# Design review: an antibody Fv against a DUF3194 domain-containing protein

The target is a DUF3194 domain-containing protein from Methanobacteriaceae.

Target sequence: MKKLKSLNQEELDEISDFLSSTAIDYILSKVSSKELLDIDVNIEISYKTELDVDMSIALDFDEFSSCNNELINQTIDISLSALDSFLDSYRE

Starting binder, an antibody Fv with each chain numbered sequentially from 1: VH: QVQLQQSGAELVKPGASVKISCKASGYTFTNYYANWVKQRPGKGLEWIGQINPGYGTTNYNGKFKGKATLTADKSSSTAYMQFSSLTSEDSAVYFCARVPYSTSSNGVYWGQGTTLTVSS VL: DIQMTQTTSSLSASLGDRVSISCRASQDILQALNWYQQKPDGTVKLLIHYADSLHSGVPSRFSGSGFGTDYSLTITNLEQEDIATYFCQQPLYLPATFGAGTKLEIK

This is the structural model for those sequences.
């Protein structure tokens, strides 16, 4: 795997926007908008010696209890996989 | 109305460089990717890469890394693609396209294409 | 890279017919699939985005469907203006990739 170049704040913001939009698109492709009340995607990115991404997702469904850890884990995995392809322009 | 106006046809010799332009109008240039696509007769469509004019960042198809260079000028709302070390395999029609950042209803629009002919 | 396969390279049909064009991705693309029409003069227009969403100004006789790896474009009540080549594309996993195209002729 090639090493990432030094990233500025605009590049970090673009990465955050990419992850958020990818995650939301994936979730909406898997669940009905009538069942889902809210999507909250939190992304913390830091770049010191390496790119460190902490992605967490909270889903709010209607009154019927729904444990959706599998969907959350899949969304994070898919988003980070798509990010890897997206980052090729930032690698030396 | 969304428009992408590409520069005219090019006839060049092998080894030369060429720069194709794509002038955008009817939308906020910095809110969409500018994509570039190669079409050779009978060979289908190949994605060359994209530039984000808002952030100034690029993504390239590995096949075209080192061959194509994508740039954008915010002040003129114009995207550019430069090819270097041209060969006959680069003869094709090249399209630019406006592509949304996400799967929103603001869809993809294509330029009219630019024919590049590389001959000795 | 994700391979997009359109196994049918050409179709011949009559005015008023219904045709379907298939597109298969080498992995799940999350319905992130576009359909384009390229007219004989070379112009390219978006028909369908996100697998089944009709682009503004496209006649309702065009429709898209699919999920996972299998997608299709359906054209009903074929008209002369539908003579074109139809491409599918996935834009989600870079590099973006296209199917080889399906040429539609009307006899």
């Amino acid at each position: 795997m090639k090493k990432l170049k030094s990233l500025n704040q605009e590049e970090l913001d673009e990465i955050s926007d990419f992850l958020s939009s990818t995650a939301i698109d994936y979730i909406l492709s898997k669940v009905s908008s009538k069942e889902l009340l809210d999507i909250d995607v939190n992304i913390e990115i830091s770049y010191k010696t390496e790119l460190d991404v902490d992605m967490s997702i909270a889903l709010d469904f209607d009154e019927f209890s729904s444990c959706n850890n599998e969907l959350i884990n899949q969304t994070i995995d898919i988003s980070l996989s798509a990010l890897d392809s997206f980052l090729d322009s930032y690698r030396e | 109305q969304v428009q992408l106006q590409q520069s005219g046809a090019e006839l060049v010799k092998p080894g030369a460089s060429v720069k194709i332009s794509c002038k955008a109008s009817g939308y906020t240039f910095t809110n969409y990717y500018a994509n570039w696509v190669k079409q050779r007769p009978g060979k289908g469509l190949e994605w060359i890469g994209q530039i984000n004019p808002g952030y100034g960042t690029t993504n390239y198809n590995g096949k075209f890394k080192g061959k194509a260079t994508l740039t954008a000028d915010k002040s003129s709302s114009t995207a550019y693609m430069q090819f270097s070390s041209l060969t006959s395999e680069d003869s094709a029609v090249y399209f630019c396209a406006r592509v949304p950042y996400s799967t929103s209803s603001n869809g993809v629009y294509w330029g009219q294409g630019t024919t590049l002919t590389v001959s000795s | 890279d994700i391979q997009m396969t359109q196994t049918t390279s050409s179709l011949s049909a009559s005015l008023g017919d219904r045709v379907s064009i298939s597109c298969r991705a080498s992995q799940d693309i999350l319905q992130a699939l576009n359909w384009y029409q390229q007219k004989p003069d070379g112009t390219v227009k978006l028909l369908i985005h996100y697998a089944d969403s009709l682009h503004s100004g496209v006649p309702s006789r065009f429709s898209g469907s699919g999920f996972g790896t299998d997608y299709s474009l359906t054209i009903t009540n074929l008209e002369q203006e539908d003579i074109a080549t139809y491409f599918c594309q996935q834009p989600l996993y870079l590099p973006a990739t296209f199917g080889a195209g399906t040429k539609l002729e009307i006899k």

Every structure and every binding effect described here is a computed prediction; nothing was measured.

## Heavy-chain CDR3: S105 and S102

The first trial made one substitution in heavy-chain CDR3, S105G. It removes a small polar side chain and leaves a residue with none. What S105 touched cannot be said, because the starting binder could not be placed on the target with any confidence.

The modelled interface improved by a large margin, and S105G was carried forward into the parent. The binder could now be placed, yet G105 itself has no lasting contact with the target. The gain therefore can't be read from contacts at this position. One possible reason is that glycine gives the loop more backbone freedom, letting its neighbors settle against the target.

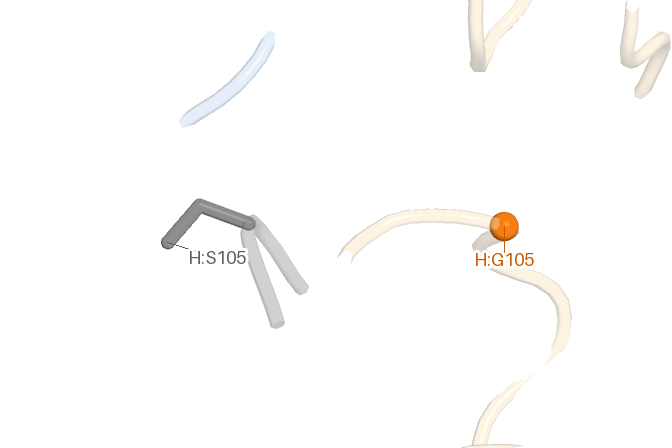
Close-up of heavy-chain S105G, old binder laid onto the new pose, with the old side chain gray and the new one orange; no target residue (these would be blue) is close enough to be drawn. In every panel, a dashed line is a polar contact in that particular model; the text follows the consensus of the predictions, so the two can differ.

The next trial, S102Y, stayed in the same loop. In the parent, heavy-chain S102 lay against the target's S21, T22 and D25 and formed a hydrogen bond with D25. Tyrosine keeps a hydroxyl but sets it at the end of a large aromatic ring.

S102Y came out behind in the prediction, so the parent stood. Y102 kept only its contact with S21, and the hydrogen bond to D25 was gone. The neighboring Y101 gained a backbone hydrogen bond to S21, but three contacts elsewhere disappeared: heavy-chain Y55 with D13, heavy-chain S104 with D25, and light-chain L30 with D77. The likely reason is size, with the ring too bulky for a place that serine filled closely.

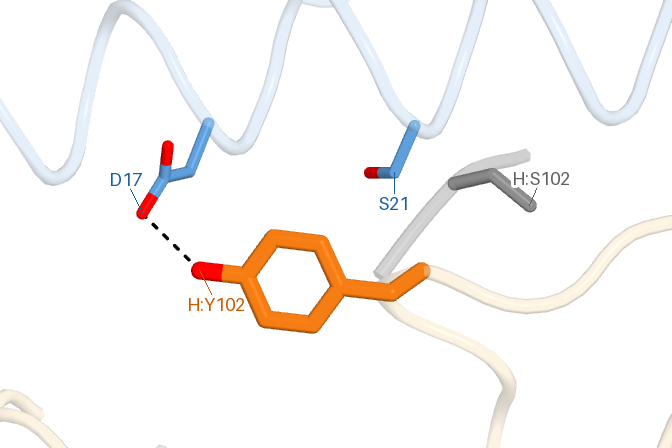
Close-up of heavy-chain S102Y, old binder laid onto the new pose, with the target's D17 and S21.

## Heavy-chain CDR1 with light-chain CDR2 and CDR3

Two substitutions were then made together, heavy-chain Y33F in CDR1 and light-chain Y93K in CDR3. Heavy-chain Y33 made only marginal contact with the target's F18 and F86. Light-chain Y93 rested on S81 and S85. The first change removes a hydroxyl and keeps the ring; the second replaces a ring with a long, positively charged chain.

The pair came out ahead in the prediction, and both substitutions joined the parent. F33 now packed properly against F18 and F86, while K93 kept S81 and let go of S85. Light-chain L92, next to K93, gained a contact with I78. A plain phenyl ring suits two target phenylalanines, which may be part of the reason, but the two changes were never separated and neither can take the credit alone.

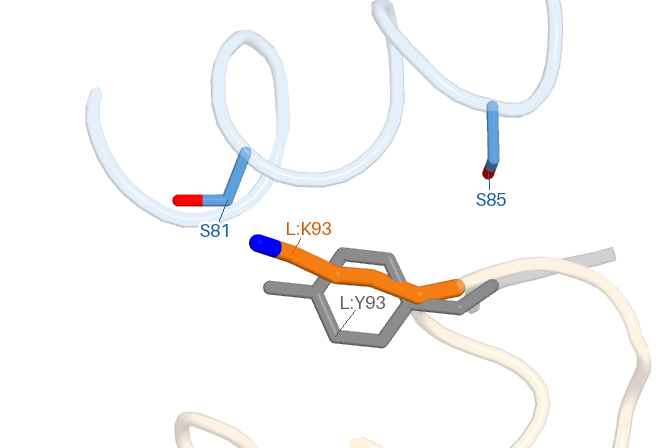
Close-up of light-chain Y93K with the target's S81 and S85.

Another pair followed, both in the light chain: Y50G in CDR2 and L92F in CDR3. Y50 was one of the busiest residues in the parent. It packed against D25, Y26, S29 and I78, and its backbone hydrogen-bonded to K30. L92 sat on I78 and A82. Glycine strips position 50 of its side chain, while phenylalanine makes position 92 larger and aromatic.

The modelled interface deteriorated severely, and the parent was kept. The variant could not be placed with confidence, so there are no new contacts to describe. Losing the whole Y50 side chain, with its broad contact area, is a plausible cause. L92F may have contributed, and this trial cannot tell the two apart.

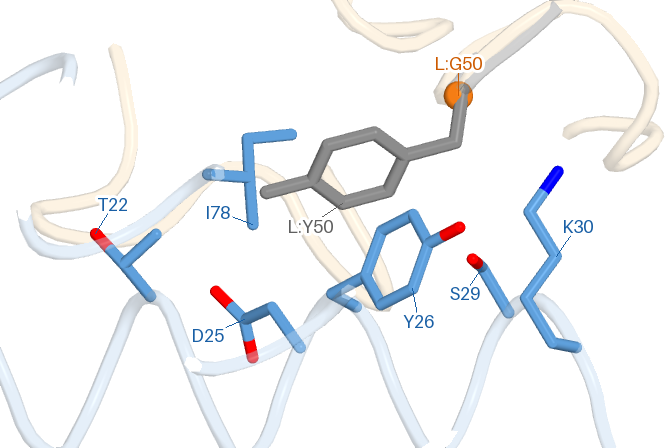
Close-up of light-chain Y50G, the variant laid onto the earlier design's pose, with the target's T22, D25, Y26, S29, K30 and I78.

## Heavy-chain CDR3 from P100 to S104

S104I exchanged a small polar residue for a larger, greasy one. In the parent, heavy-chain S104 packed against the target's acidic D25.

This trial was predicted to be worse than the parent, which stayed as it was. I104 turned to T22 and I78 and no longer touched D25. Next to it, T103 lost both its packing on T22 and its backbone hydrogen bond to T22, and light-chain L30 lost D77. Isoleucine found an oily partner in I78, but a hydrocarbon side chain is poorly matched to a charged aspartate, and that may explain the loss.

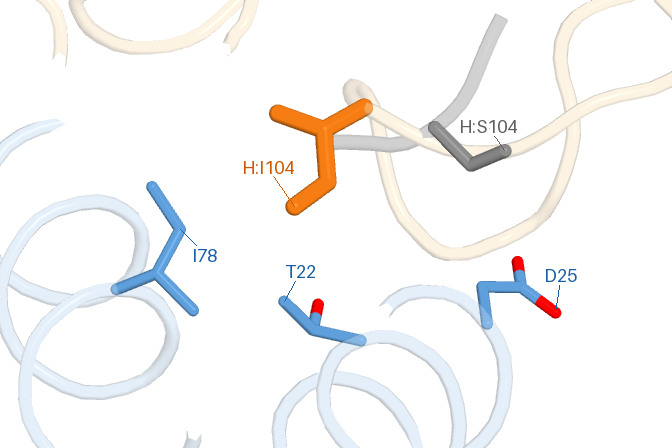
Close-up of heavy-chain S104I with the target's T22, D25 and I78.

P100V changed a residue near the start of the same loop. Heavy-chain P100 had only a glancing contact with D25, so little direct contact was at stake.

The prediction nonetheless fell far behind the parent, and the substitution was dropped. V100 held no lasting contact, and T103 again lost its packing and its backbone hydrogen bond to T22. Proline's ring restrains the backbone in a way valine cannot, so the loop may have lost a shape it needed. That would fit a large effect from a residue that hardly meets the target.

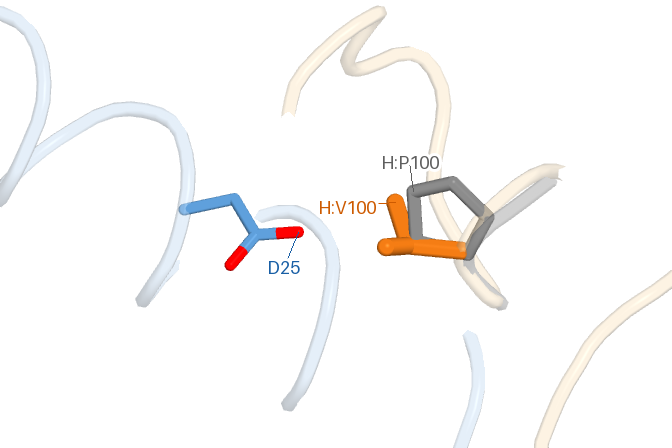
Close-up of heavy-chain P100V with the target's D25.

T103I then tested the neighbor of S104 directly. Heavy-chain T103 packed on T22 and made its backbone hydrogen bond there. Isoleucine keeps a similar branched shape but replaces the hydroxyl with more hydrocarbon.

The prediction came out level with the parent, which was retained. I103 gave up both interactions with T22 and packed on I78 and A82 instead. Around it, Y101 reached D17, while S104 and light-chain Y50 each gained a hydrogen bond to D25. Against that, S102 lost S21, S104 no longer packed on D25, and light-chain L30 lost D77. The new nonpolar contacts seem to have roughly paid for the lost ones.

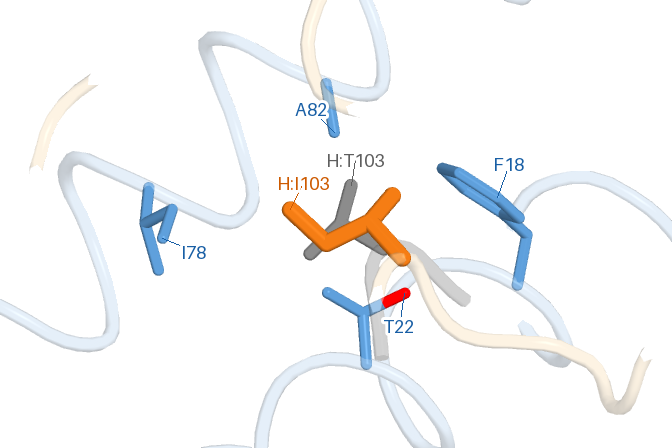
Close-up of heavy-chain T103I with the target's F18, T22, I78 and A82.

## The CDR2 loops and light-chain CDR1

In heavy-chain CDR2, T57E replaced a small neutral residue with an acidic one. T57 hydrogen-bonded to the target's E14 and packed on E14 and Y90.

This substitution was predicted to be worse, and the parent was unchanged. E57 still packed on E14 and Y90, but its negative charge now lay close to those of E11 and E14, and the hydrogen bond was lost. Light-chain K93 gained hydrogen bonds to the side chain and backbone of S81, which was evidently not enough to compensate, and light-chain L30 lost D77. Repulsion between like charges is the simplest explanation.

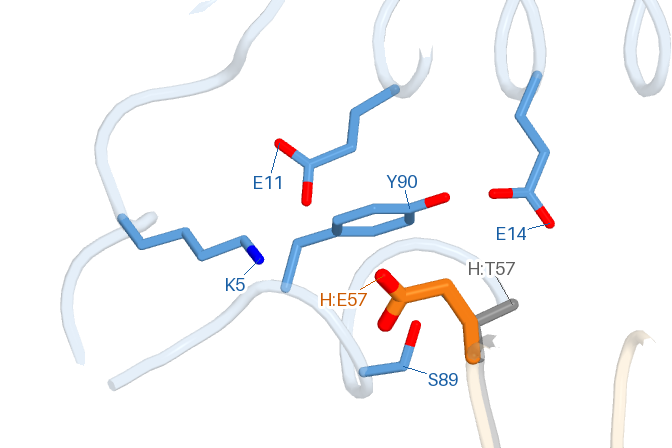
Close-up of heavy-chain T57E with the target's K5, E11, E14, S89 and Y90.

H55E placed an acidic residue in light-chain CDR2. The parent's H55 had no lasting contact with the target.

The prediction scarcely moved, and H55 was kept. E55 made no lasting contact either, which is consistent with a position too far from the target for its chemistry to matter much.

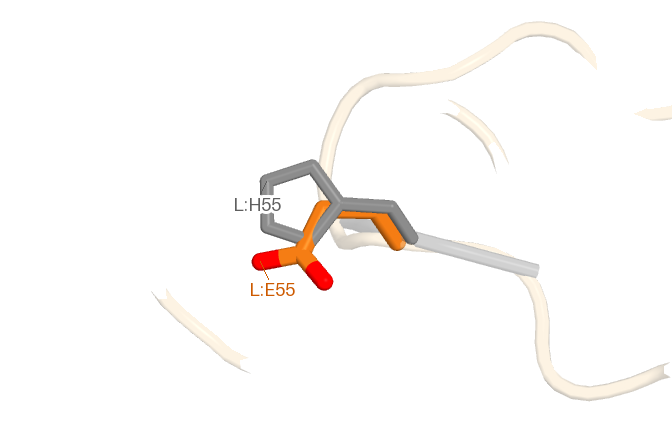
Close-up of light-chain H55E, with no target residue close enough to be drawn.

In light-chain CDR1, A32V added a little nonpolar bulk. A32 only just reached the target's I78.

The modelled interface improved, and A32V joined the parent. V32 packed firmly on I78, and light-chain L30 gained a backbone hydrogen bond to Q74. There were costs: light-chain Q31 lost its hydrogen bond to K30, and light-chain Y50 no longer packed on I78. The larger side chain probably fills space beside a nonpolar partner that alanine was too small to reach.

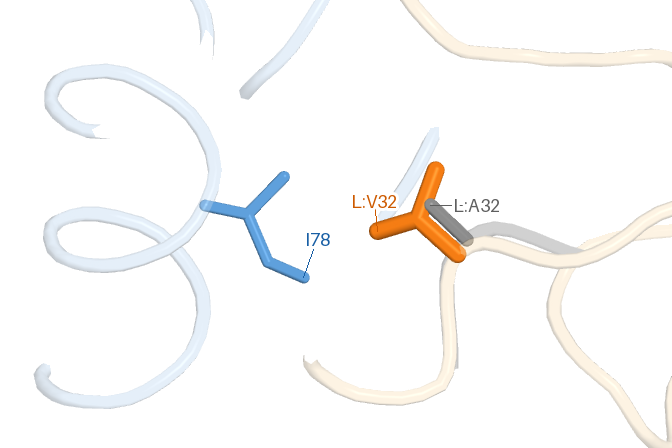
Close-up of light-chain A32V with the target's I78.

## Heavy-chain loops from A34 to N106

Two heavy-chain substitutions came next as a pair, G54K in CDR2 and T103S in CDR3. G54 had no lasting contact with the target. T103 still packed on T22 and hydrogen-bonded to it through its backbone.

The pair came out behind in the prediction, and neither change was kept. K54 formed a salt bridge with D17, a sensible match of opposite charges. S103, however, made only loose contact with F18, T22, I78 and A82, and S102 lost its packing on D25. Serine lacks threonine's methyl group, which may account for the weaker hold, though the pairing leaves the cause open.

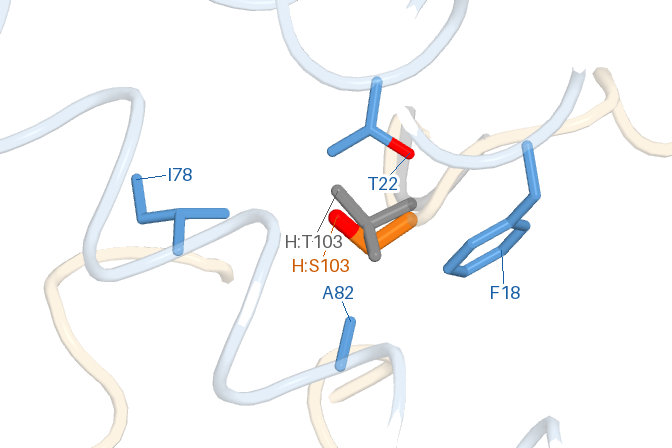
Close-up of heavy-chain T103S with the target's F18, T22, I78 and A82.

A34M enlarged a nonpolar residue in heavy-chain CDR1. A34 had no lasting contact with the target.

The result was essentially unchanged, and A34 remained. M34 made no lasting contact either, so nothing at the interface argues for or against the longer side chain.

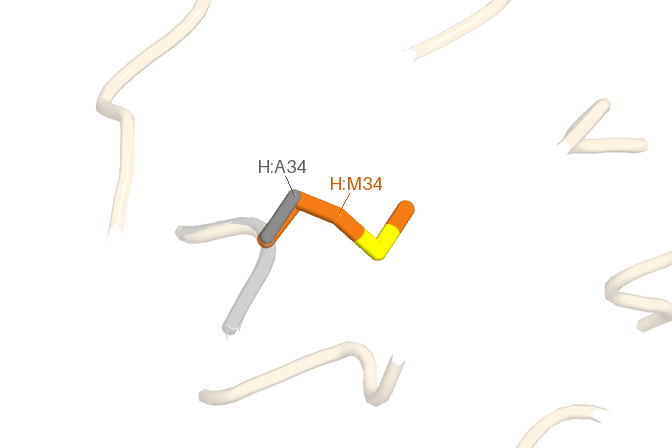
Close-up of heavy-chain A34M, with no target residue close enough to be drawn.

N106D added a negative charge in heavy-chain CDR3, one residue past G105. N106, too, had no lasting contact with the target.

The prediction matched the parent's, and N106 stayed. D106 also remained out of lasting contact, so the added charge had no visible partner, good or bad.

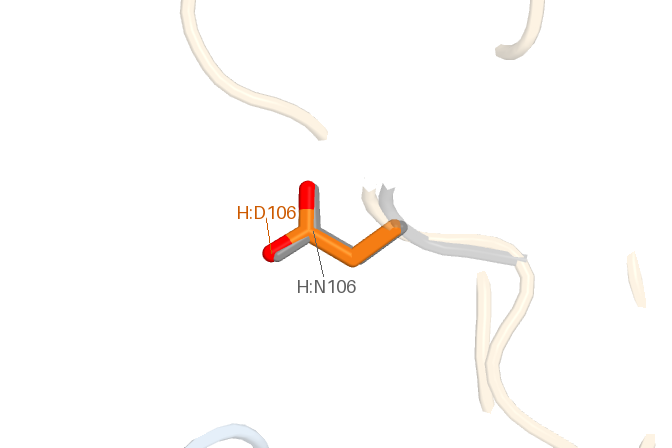
Close-up of heavy-chain N106D, with no target residue close enough to be drawn.

## Light-chain CDR2 and its neighbors across the interface

Y50H returned to light-chain position 50. In the current parent, Y50 packed on D25, Y26 and S29, with its backbone hydrogen-bonded to K30. Histidine is smaller, but it is also both aromatic and polar.

The two designs were predicted to be about equal, and Y50 was retained. H50 kept all of those contacts and added a hydrogen bond to S29. Light-chain L30 gained packing on Q74, while heavy-chain S102 lost its packing on D25. Histidine's polar ring appears to be an adequate stand-in for tyrosine's.

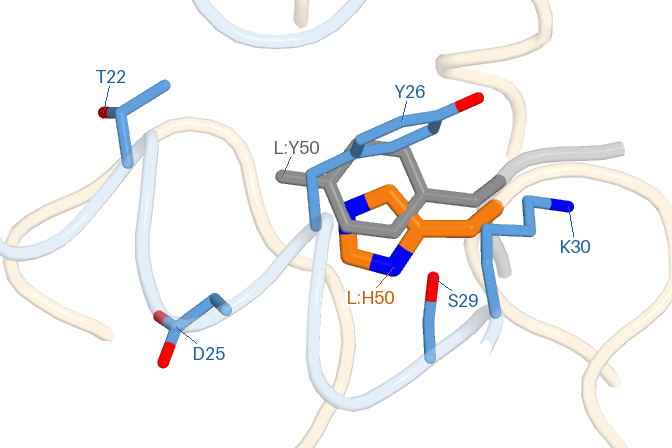
Close-up of light-chain Y50H with the target's T22, D25, Y26, S29 and K30.

Two light-chain substitutions were then combined, Q31H in CDR1 and S53W in CDR2. Q31 had slight contact with Y26 and Q74. The side chain of S53 hydrogen-bonded to the backbone of S29.

The pair was predicted to be worse, and the parent was kept. H31 made the same slight contacts as Q31. W53 packed on S29 but no longer formed the hydrogen bond, and heavy-chain S102 lost its packing on D25. Trading a small hydroxyl for a bulky ring is the likelier source of the loss, though Q31H was not tested alone.

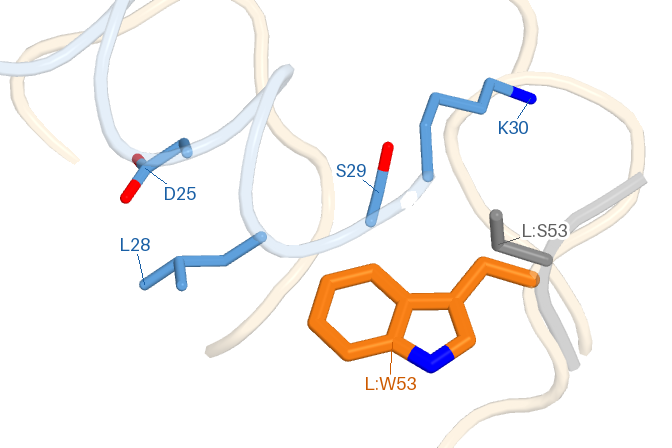
Close-up of light-chain S53W with the target's D25, L28, S29 and K30.

The next pair joined heavy-chain S102A to light-chain Y50K. S102 packed on S21, T22 and D25 and hydrogen-bonded to D25. Y50 had the contacts described above. Alanine removes the hydroxyl at 102; lysine replaces the ring at 50 with a flexible, charged chain.

The prediction collapsed relative to the parent, which stood. No trustworthy placement remained, so the new contacts are unknown. Alanine cannot make the side-chain hydrogen bond to D25, and lysine brings a positive charge near K30. Either could have done the damage, or both.

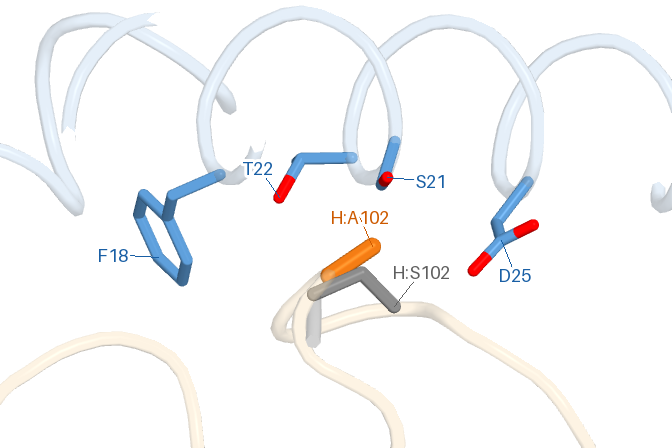
Close-up of heavy-chain S102A, the variant laid onto the earlier design's pose, with the target's F18, S21, T22 and D25.

G54K was then tried alone. As before, the parent's G54 had no lasting contact.

It came out level with the parent, and G54 was kept. K54 again formed its salt bridge with D17, but neighboring Y55 lost its packing on D13, which may offset the benefit. The result also suggests that the earlier loss with G54K and T103S came from T103S or from the combination, rather than from G54K alone.

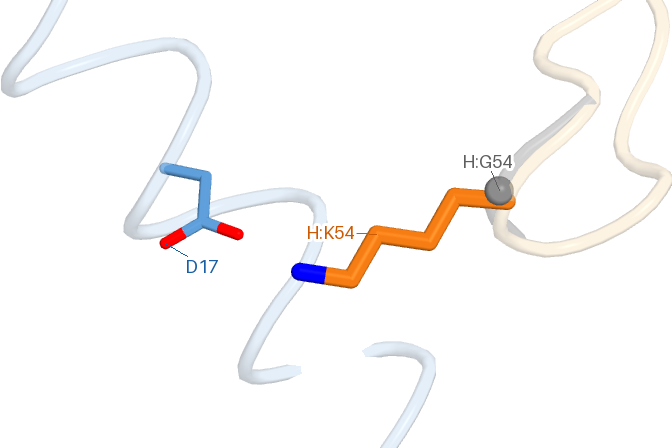
Close-up of heavy-chain G54K with the target's D17.

The best design overall is thus the parent that emerged from A32V. It carries heavy-chain Y33F and S105G and light-chain A32V and Y93K, and it is predicted to be far better than the starting binder, with a confidently modelled interface.

Final design: VH: QVQLQQSGAELVKPGASVKISCKASGYTFTNYFANWVKQRPGKGLEWIGQINPGYGTTNYNGKFKGKATLTADKSSSTAYMQFSSLTSEDSAVYFCARVPYSTSGNGVYWGQGTTLTVSS VL: DIQMTQTTSSLSASLGDRVSISCRASQDILQVLNWYQQKPDGTVKLLIHYADSLHSGVPSRFSGSGFGTDYSLTITNLEQEDIATYFCQQPLKLPATFGAGTKLEIK

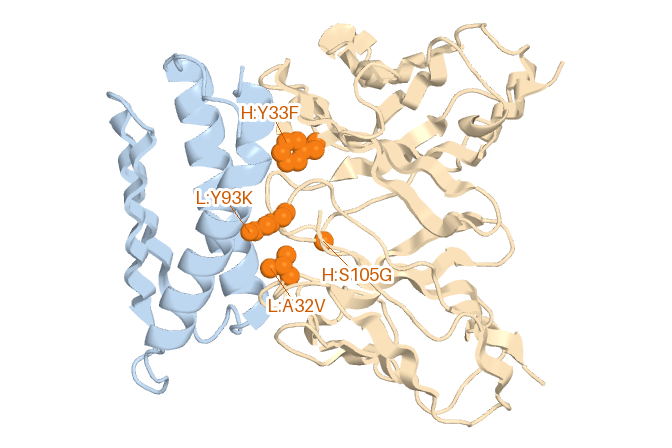
The whole final complex, with the target pale blue, the binder pale orange, and the side chains that differ from the start shown as orange spheres.

## What this target wants from a binder

The predictions favor small, polar side chains in the middle of heavy-chain CDR3. S102 and S104 both meet D25, and the larger replacements Y102 and I104 were each predicted to be worse. Alanine at 102 failed only alongside Y50K, so the need for the hydroxyl is likely but unproven. At 103, threonine and isoleucine came out level, while serine did worse in company with G54K; a branched side chain looks safer. P100 and G105 matter despite having little or no contact, so both are best left alone.

In light-chain CDR2, position 50 favors a polar aromatic residue, either tyrosine or histidine. Glycine and lysine there both accompanied severe losses, each with a second change. S53 is best kept small and able to hydrogen-bond, with the caveat that S53W was tested only with Q31H. Light-chain position 32 favors valine over alanine, to pack on I78. L92 also serves the nonpolar patch of I78 and A82, and its one replacement, phenylalanine, was never tested alone.

Heavy-chain F33 and light-chain K93 are supported as a pair. Heavy-chain CDR2 faces an acidic stretch, E10, D13, E14 and D17, where N52, Y55 and T57 all form hydrogen bonds in the final model. Added negative charge should be avoided there, as T57E showed. Positive charge is reasonable in principle, but K54 gained nothing overall, so a new salt bridge is worth having only if Y55 keeps its place. Substitutions at light-chain H55 and heavy-chain A34 and N106 changed little, and offer little leverage on predicted binding.